Mutating a nanobody against a HEPN domain-containing protein

The target was a HEPN domain-containing protein from Eubacteriales.

Target sequence: MKDPKLELAEYRLQRAFETMEEAVALIRGNKSRGAINRLYYSVFYATRALLATKGLDYAKHSGVITFFQKEFIKTRLISVESGKTLVKAFKLRSEGDYQDFKEFNEEEVLQLHQECRKFLDEVSIYLSSLS

Starting nanobody sequence: QVQLVESGGGLVQAGGSLRLSCAASGSIFIPNLMGWYRQAPGKQRDFLAVITTGGSTKYADSVKGRFTISRDNAKNTAYLQMNSLKVEDTAVYYCAAFYYTGGYRRYWGQGTQVTVSS

The predicted pose of the binder on its target:
């Protein structure tokens, strides 16, 4: 019998990887602002996958980030590096959404892509160990 | 249709080594994760090790330092090098492949028997 919390977590991780593929397409198209947005949402959905394993769900981005730190980073279930990635991605996405003249260079976008890919990898490893 | 074929199992004396292989075929995508699990008779399937396309790994505490997972992405093949084998390592060893692109899918191999004799 499949655990419903794990099923939801796996579905959300699927969405995270699909969103990462959208980010890659935007990177290839030199669409840096859009790519940053998709990179953030990829790790955001992966974070929601982790929270689902504990039956947690929050409407606001701040709640998701706070309880991810509390439930997974403080407890060392997920690396501090991934905790930093989520906060950095949130900050860069906010800058892209709200600063009229914000531009992102290629190196910055590619670095965030690598960090977000590592985040998704770590979440996928964590979920696979619960099966 | 994705298929996983394990090989390399068999009988080995305690202290010995085996290398398991698992080849994935039937998809245009490479698996996001490949992993190894084992199941002794009457017990639940135990996680052993997993590896991502980028080479990140995790091991169960019971096998750290003795088992090493690796993969060849070009061949869609994962390997489990098992050293310092113990009688309690006796089990059926299963390969798993995890795909997240195009919908979440997890596939299991049919298993390969590993028997460690004292």
């Amino acid at each position: 019998m499949k655990d419903p919390k794990l099923e939801l977590a796996e579905y959300r991780l699927q969405r995270a990887f699909e969103t990462m593929e959208e980010a890659v397409a935007l990177i290839r198209g030199n669409k840096s602002r859009g790519a940053i947005n998709r990179l953030y949402y990829s790790v955001f959905y992966a974070t929601r996958a982790l929270l689902a394993t504990k039956g947690l769900d929050y409407a606001k981005h701040s709640g998701v980030i706070t309880f991810f730190q509390k439930e997974f980073i403080k407890t060392r279930l997920i690396s501090v590096e991934s905790g930093k990635t989520l906060v950095k991605a949130f900050k860069l996405r906010s800058e892209g959404d709200y600063q009229d003249f914000k531009e992102f260079n290629e190196e910055e976008v590619l670095q965030l892509h690598q960090e977000c890919r590592k985040f998704l990898d770590e979440v996928s490893i964590y979920l696979s160990s619960l099966s | 249709q994705v298929q996983l074929v394990e090989s390399g199992g068999g009988l080995v004396q305690a202290g010995g080594s085996l290398r398991l292989s698992c080849a994935a075929s039937g998809s245009i995508f490479i698996p996001n994760l490949m992993g190894w699990y084992r199941q002794a008779p009457g017990k639940q399937r135990d996680f052993l090790a997993v590896i991502t396309t980028g080479g990140s790994t995790k091991y169960a505490d019971s096998v750290k330092g003795r088992f090493t997972i690796s993969r060849d992405n070009a061949k869609n093949t994962a390997y489990l090098q098992m050293n310092s084998l113990k009688v309690e390592d006796t089990a059926v060893y299963y390969c798993a492949a995890f795909y997240y692109t195009g919908g979440y899918r997890r596939y299991w191999g049919q298993g390969t028997q590993v028997t460690v004799s004292s």

Every structure described here, and every gain, loss or lack of change in binding, was computed rather than measured.

1. The K58V+R106Y variant was predicted to bind the target far less avidly than the starting design, which served as the first baseline. In the binder's CDR2, K58 had rested against target I125 and S129 and hydrogen-bonded to the latter, while R106 in CDR3 had bonded to target S131. The variant could not be placed reliably on the target. Removing two long, polar side chains may have cost useful bonds, but their effects could not be separated.

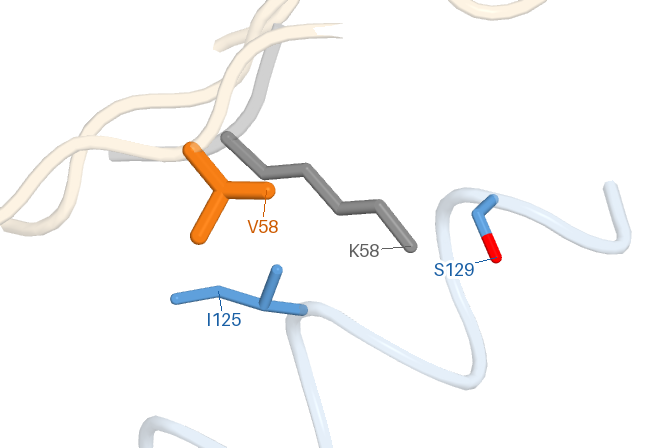
Binder mutation K58V, with the old side chain in gray, the new one in orange, and target I125 and S129 in blue. These views use one predicted model apiece and draw its polar contacts as dashes; the text counts only contacts that most of the models share.

2. Judged against the baseline, T57V+R106W diminished predicted binding. In CDR2, T57 had only grazed target I125, and valine made no lasting contact. The tryptophan traded arginine's bond to target S131 for one to the S124 backbone, and lay against S124, I125 and S128. The nanobody docked differently, so these contacts belonged to another arrangement and did not simply add to the old interface.

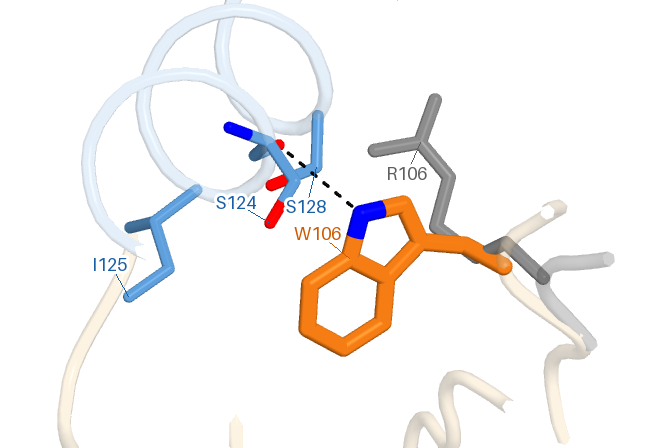
R106W beside target S124, I125 and S128, with the old binder superimposed on the new pose.

3. N32L+T52K was predicted to impair binding. In CDR1, leucine turned a glancing contact with target F17 into fuller packing. In CDR2, lysine kept threonine's contacts with target D121 and I125 and added a salt bridge to D121. Both looked chemically well matched, and although binder V50 lost its contact with target I125, the contacts did not clearly explain the decline.

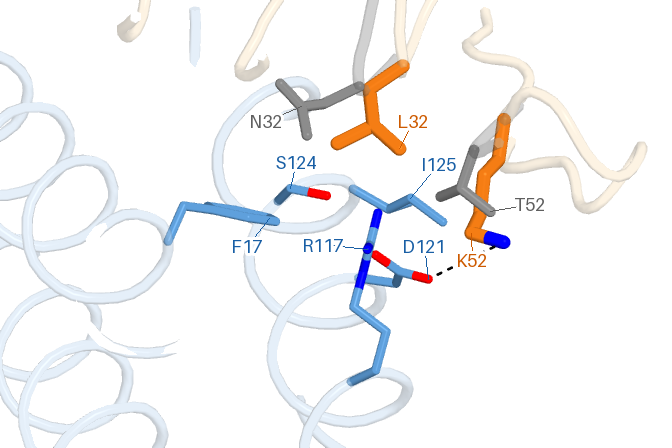
T52K and N32L near target F17, D121 and I125.

4. The expected effect of V50H on affinity was detrimental. Histidine at this CDR2 position met target I125, as valine had, but the nanobody shifted. The hydrogen bond from framework Y37 moved from the backbone of target S128 to that of I125, and binder L33 and F47 lost target S124 and S129, respectively. The larger, more polar ring probably fitted poorly in the valine's space.

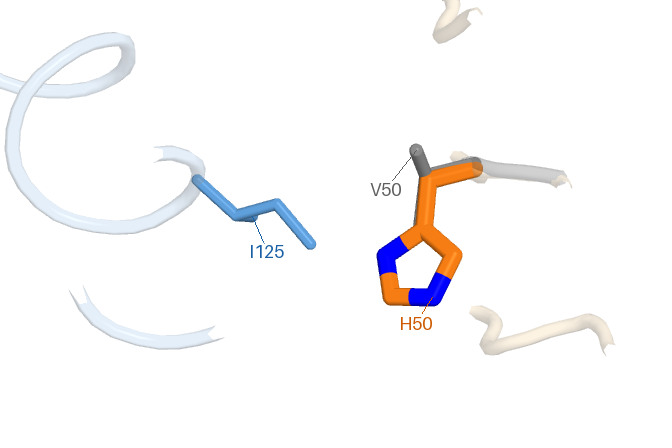
V50H beside target I125, with the old binder superimposed on the new pose.

5. For this binder, S56N+Y100K was predicted to hinder binding. S56 in CDR2 had merely brushed target I125, and asparagine found no steady partner. Y100 in CDR3 had covered target L13 and F17, whereas lysine kept only F17 and put its positive charge near target R117. Repulsion was a plausible cause, though neither mutation was tested alone.

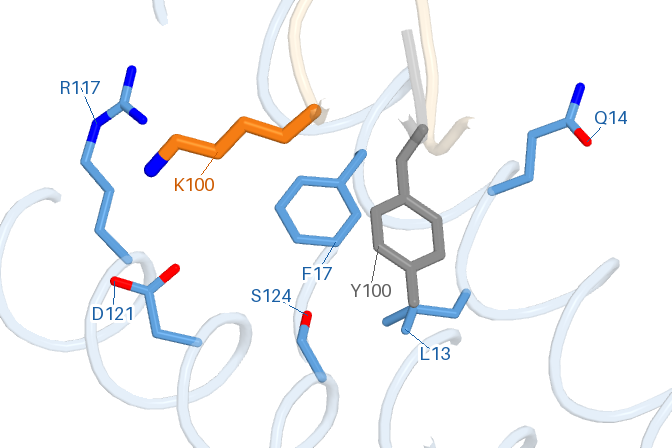
Y100K among target residues including L13, F17 and R117.

6. The Y100S+G102R variant was expected to bind about as well as the baseline. Within CDR3, the small serine kept target F17 but lost L13, while position 102, previously unengaged, hydrogen-bonded to target E21 through its backbone. Binder Y104 gained packing against target L13 and F17 and lost its bond to E10. These gains and losses may have cancelled, and the starting design remained the baseline.

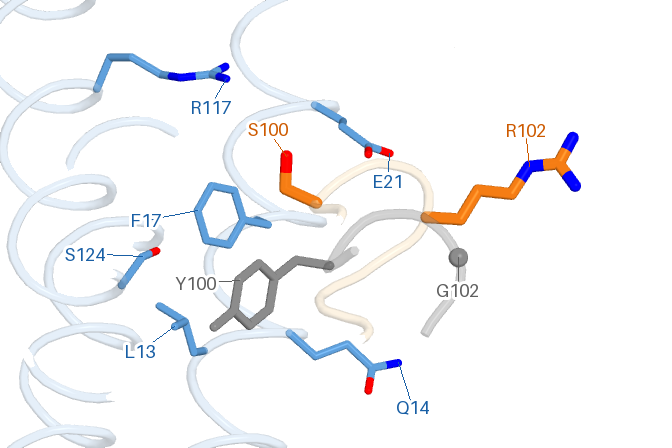
Y100S and G102R near target L13, F17 and E21.

7. Compared with the baseline, V50N+Y100V greatly diminished predicted binding. Binder V50 had lain against target I125, and Y100 against L13 and F17, but no dependable pose emerged for the variant. A polar amide in CDR2 and a much smaller side chain in CDR3 may have weakened both hydrophobic patches at once.

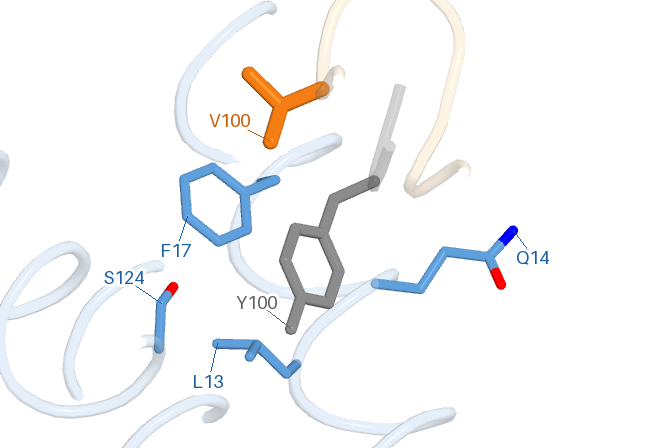
Y100V with target L13, Q14, F17 and S124.

8. L33Y impaired modelled binding to the target. This CDR1 leucine had sat against target S124, but the tyrosine met D121 instead, and the nanobody shifted. As with V50H, framework Y37 moved its bond from the backbone of target S128 to that of I125, and framework F47 lost target S129. The resemblance suggested that added bulk at either position displaced the framework.

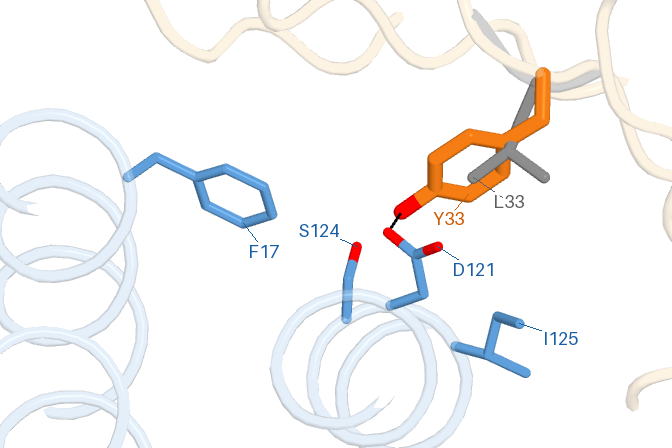
L33Y near target D121, S124 and I125, with the old binder superimposed on the new pose.

9. The computed effect of T52P+S56D on affinity was beneficial. In CDR2, proline gave up threonine's packing against target D121 and only skimmed I125, while aspartate lost serine's faint contact with I125. The gains lay elsewhere: binder F47 reached target S128, Y100 bonded to target S124, and the G102 backbone bonded to target E21. Other contacts lapsed, including the bond from Y104 to target E10. A lighter CDR2 contact may have let the remaining interface settle better. Both mutations entered the baseline.

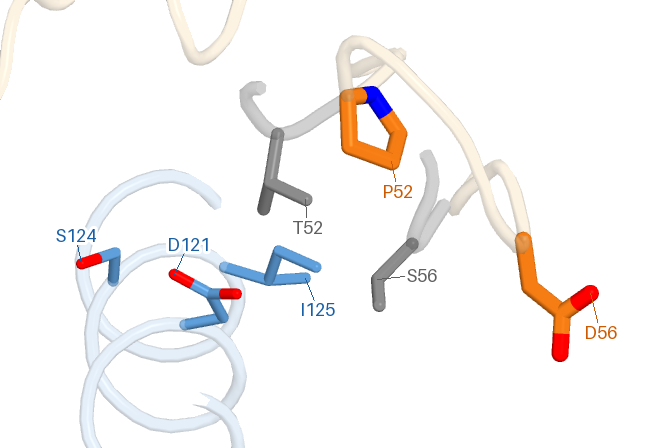
T52P and S56D with target D121, S124 and I125.

10. On this new baseline, Y104F was predicted to be binding-neutral. The CDR3 tyrosine had nestled against target L13, Q14 and F17, and phenylalanine kept those contacts while adding E10 and S124. The hydroxyl therefore seemed dispensable, with the aromatic ring enough to cover this patch. The baseline kept its tyrosine.

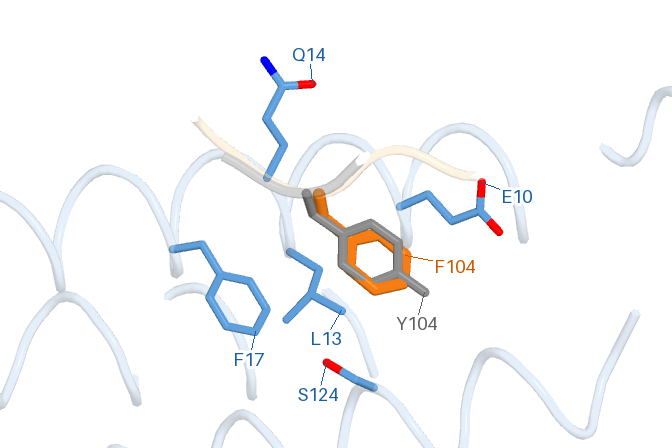
Y104F among target E10, L13, Q14, F17 and S124.

11. The R106M variant was expected to bind less avidly than the baseline. By this stage, R106 in CDR3 formed a salt bridge with target E10, and uncharged methionine found no stable contact in its place. The nanobody shifted, gaining CDR2 packing against target D121 and I125 but losing framework contacts with S128 and S129. The arginine's charge had probably helped to hold the orientation.

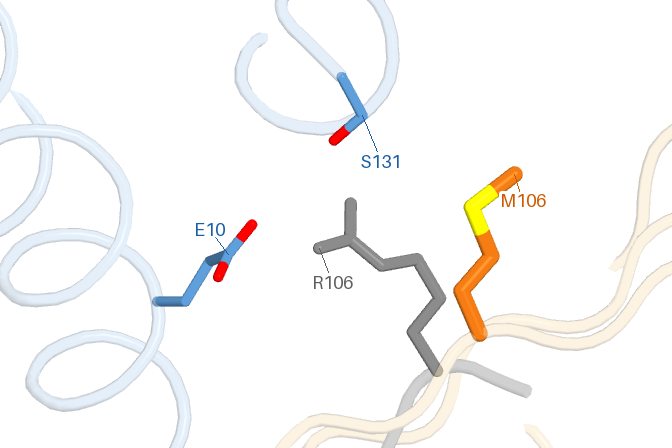
R106M with target E10 and S131.

12. Relative to the baseline, L33Y+R105G sharply reduced modelled binding. Binder L33 had contacted target S124 and I125; tyrosine kept I125 and hydrogen-bonded to D121. Position 105 in CDR3 had no steady target contact before or after, yet nearby Y100 and G102 lost their bonds to target S124 and E21. Glycine may have loosened the loop, compounding a tyrosine that had already fared poorly alone.

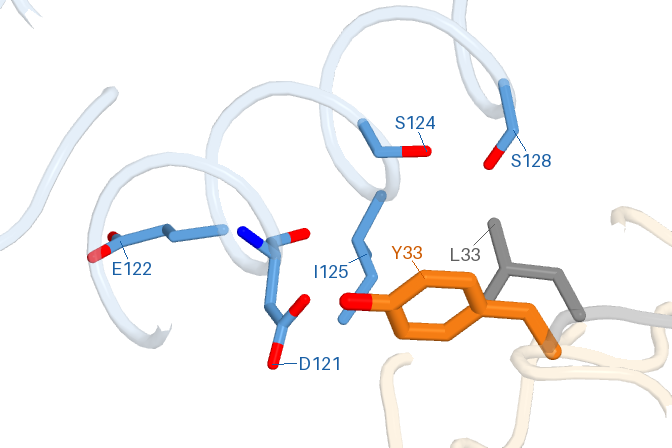
L33Y among target residues including D121, S124 and I125.

13. L33V was a predicted impairment, and a large one. The shorter valine scarcely reached target S124 and I125, where the CDR1 leucine had packed, and framework F47 lost target S128. Together with the tyrosine results, this suggested a site with a narrow size preference, in which even a conservative mutation could be costly.

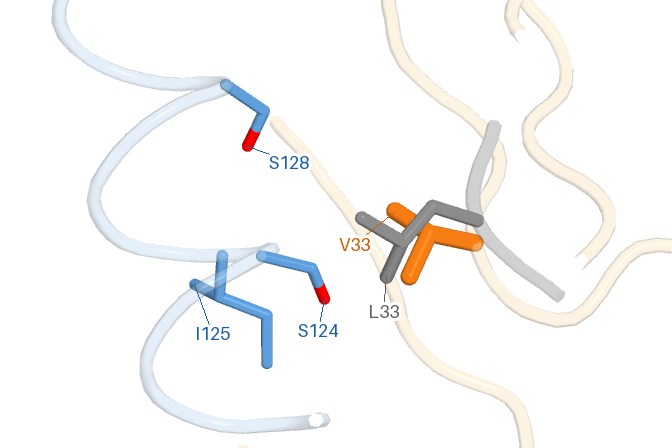
L33V facing target S124, I125 and S128.

14. The predicted effect of D56K+F98R on affinity was favorable. In CDR3, F98 had leaned on target S128, whereas arginine hydrogen-bonded to that serine and formed a salt bridge with target E10. Binder Y100 moved from target S124 toward R117 and D121, bonding to the latter. Neither residue at CDR2 position 56 made steady contact. The salt bridge offered one explanation, but the charge reversal at 56 might also have suited this acidic site. Both mutations were carried forward.

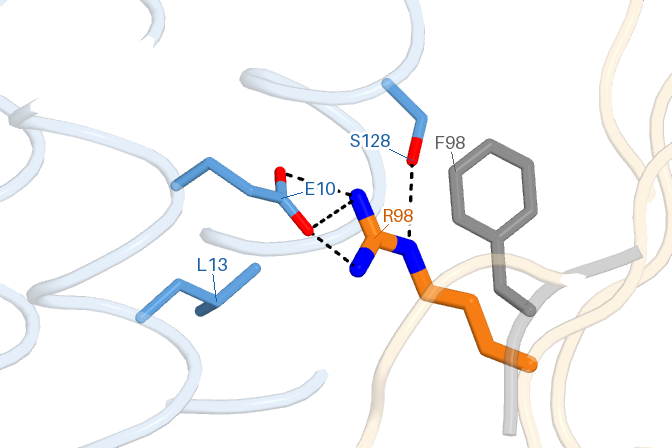
F98R with target E10, L13 and S128.

15. In the updated binder, V50A was expected to hinder binding. The CDR2 valine had only brushed target I125, yet the smaller alanine packed against it. Elsewhere, binder R98 lost its bond to target S128, and Y100 exchanged target R117 for S124. These mixed changes left the decline unexplained, and valine stayed.

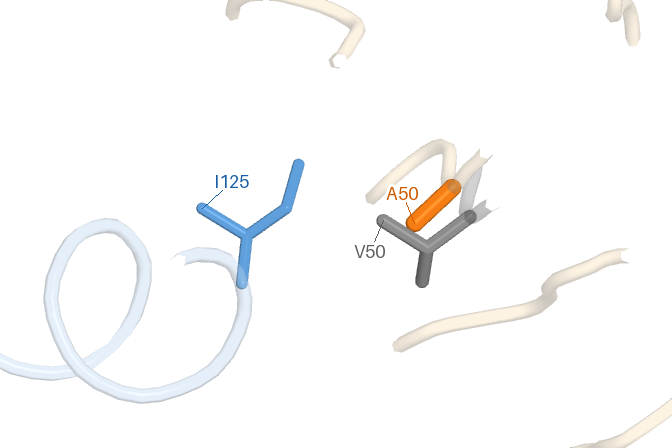
V50A beside target I125.

16. The P52S variant was predicted to bind more avidly than the baseline. Proline had pressed against target I125, while serine made only light contact with D121 and I125. Binder L33 gained packing against target S124, and K56 against I125, perhaps because a small, less constrained residue let CDR2 and its neighbors settle. R98 again lost its bond to target S128, suggesting that this bond was not essential. The mutation was kept.

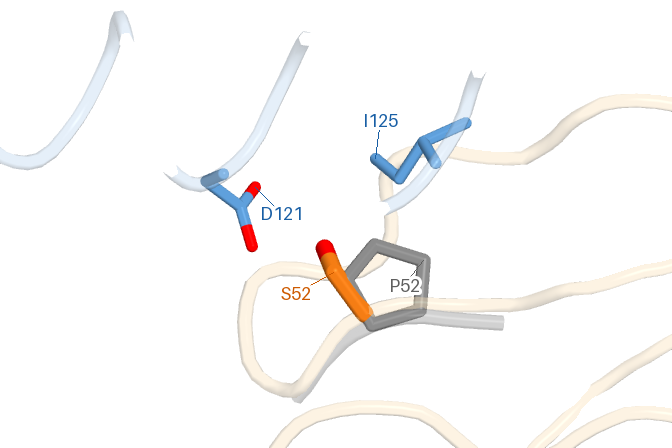
P52S beside target D121 and I125.

The best design overall carried T52S+S56K+F98R relative to the start. It was predicted to bind far better than the starting nanobody, and its interface was modelled with confidence.

Final sequence: QVQLVESGGGLVQAGGSLRLSCAASGSIFIPNLMGWYRQAPGKQRDFLAVISTGGKTKYADSVKGRFTISRDNAKNTAYLQMNSLKVEDTAVYYCAARYYTGGYRRYWGQGTQVTVSS

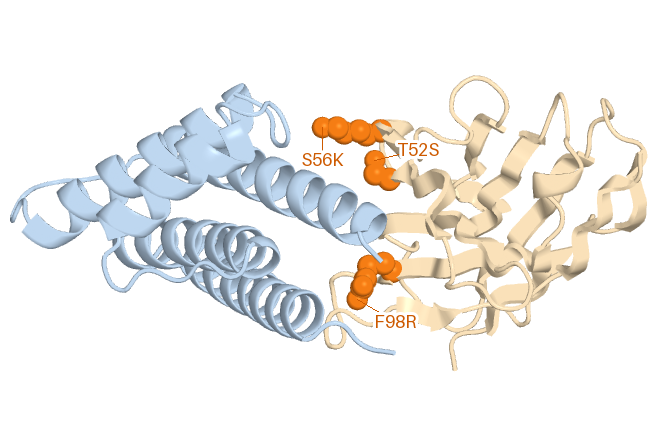
The final complex, with the target in pale blue, the binder in pale orange, and side chains that differ from the start as orange spheres.

Overall, the predictions favored aromatic rings at binder positions 100 and 104, which together covered target L13, Q14 and F17 and hydrogen-bonded to D121 and S124. Phenylalanine served about equally well at 104, and serine was tolerated at 100 alongside G102R. The predictions also favored arginines at 98 and 106, paired in the final model with target E10 and S131, although R98 was tested only together with K56.

Along the target stretch from S124 to S131, the preferred binder had leucine at 33, valine at 50, a small serine at 52 and long lysines at 56 and 58, supported by the unmutated framework aromatics Y37 and F47. The predictions disfavored larger or smaller side chains at 33 and 50, uncharged replacements for R106 and, less certainly, a positive charge at 100 near target R117.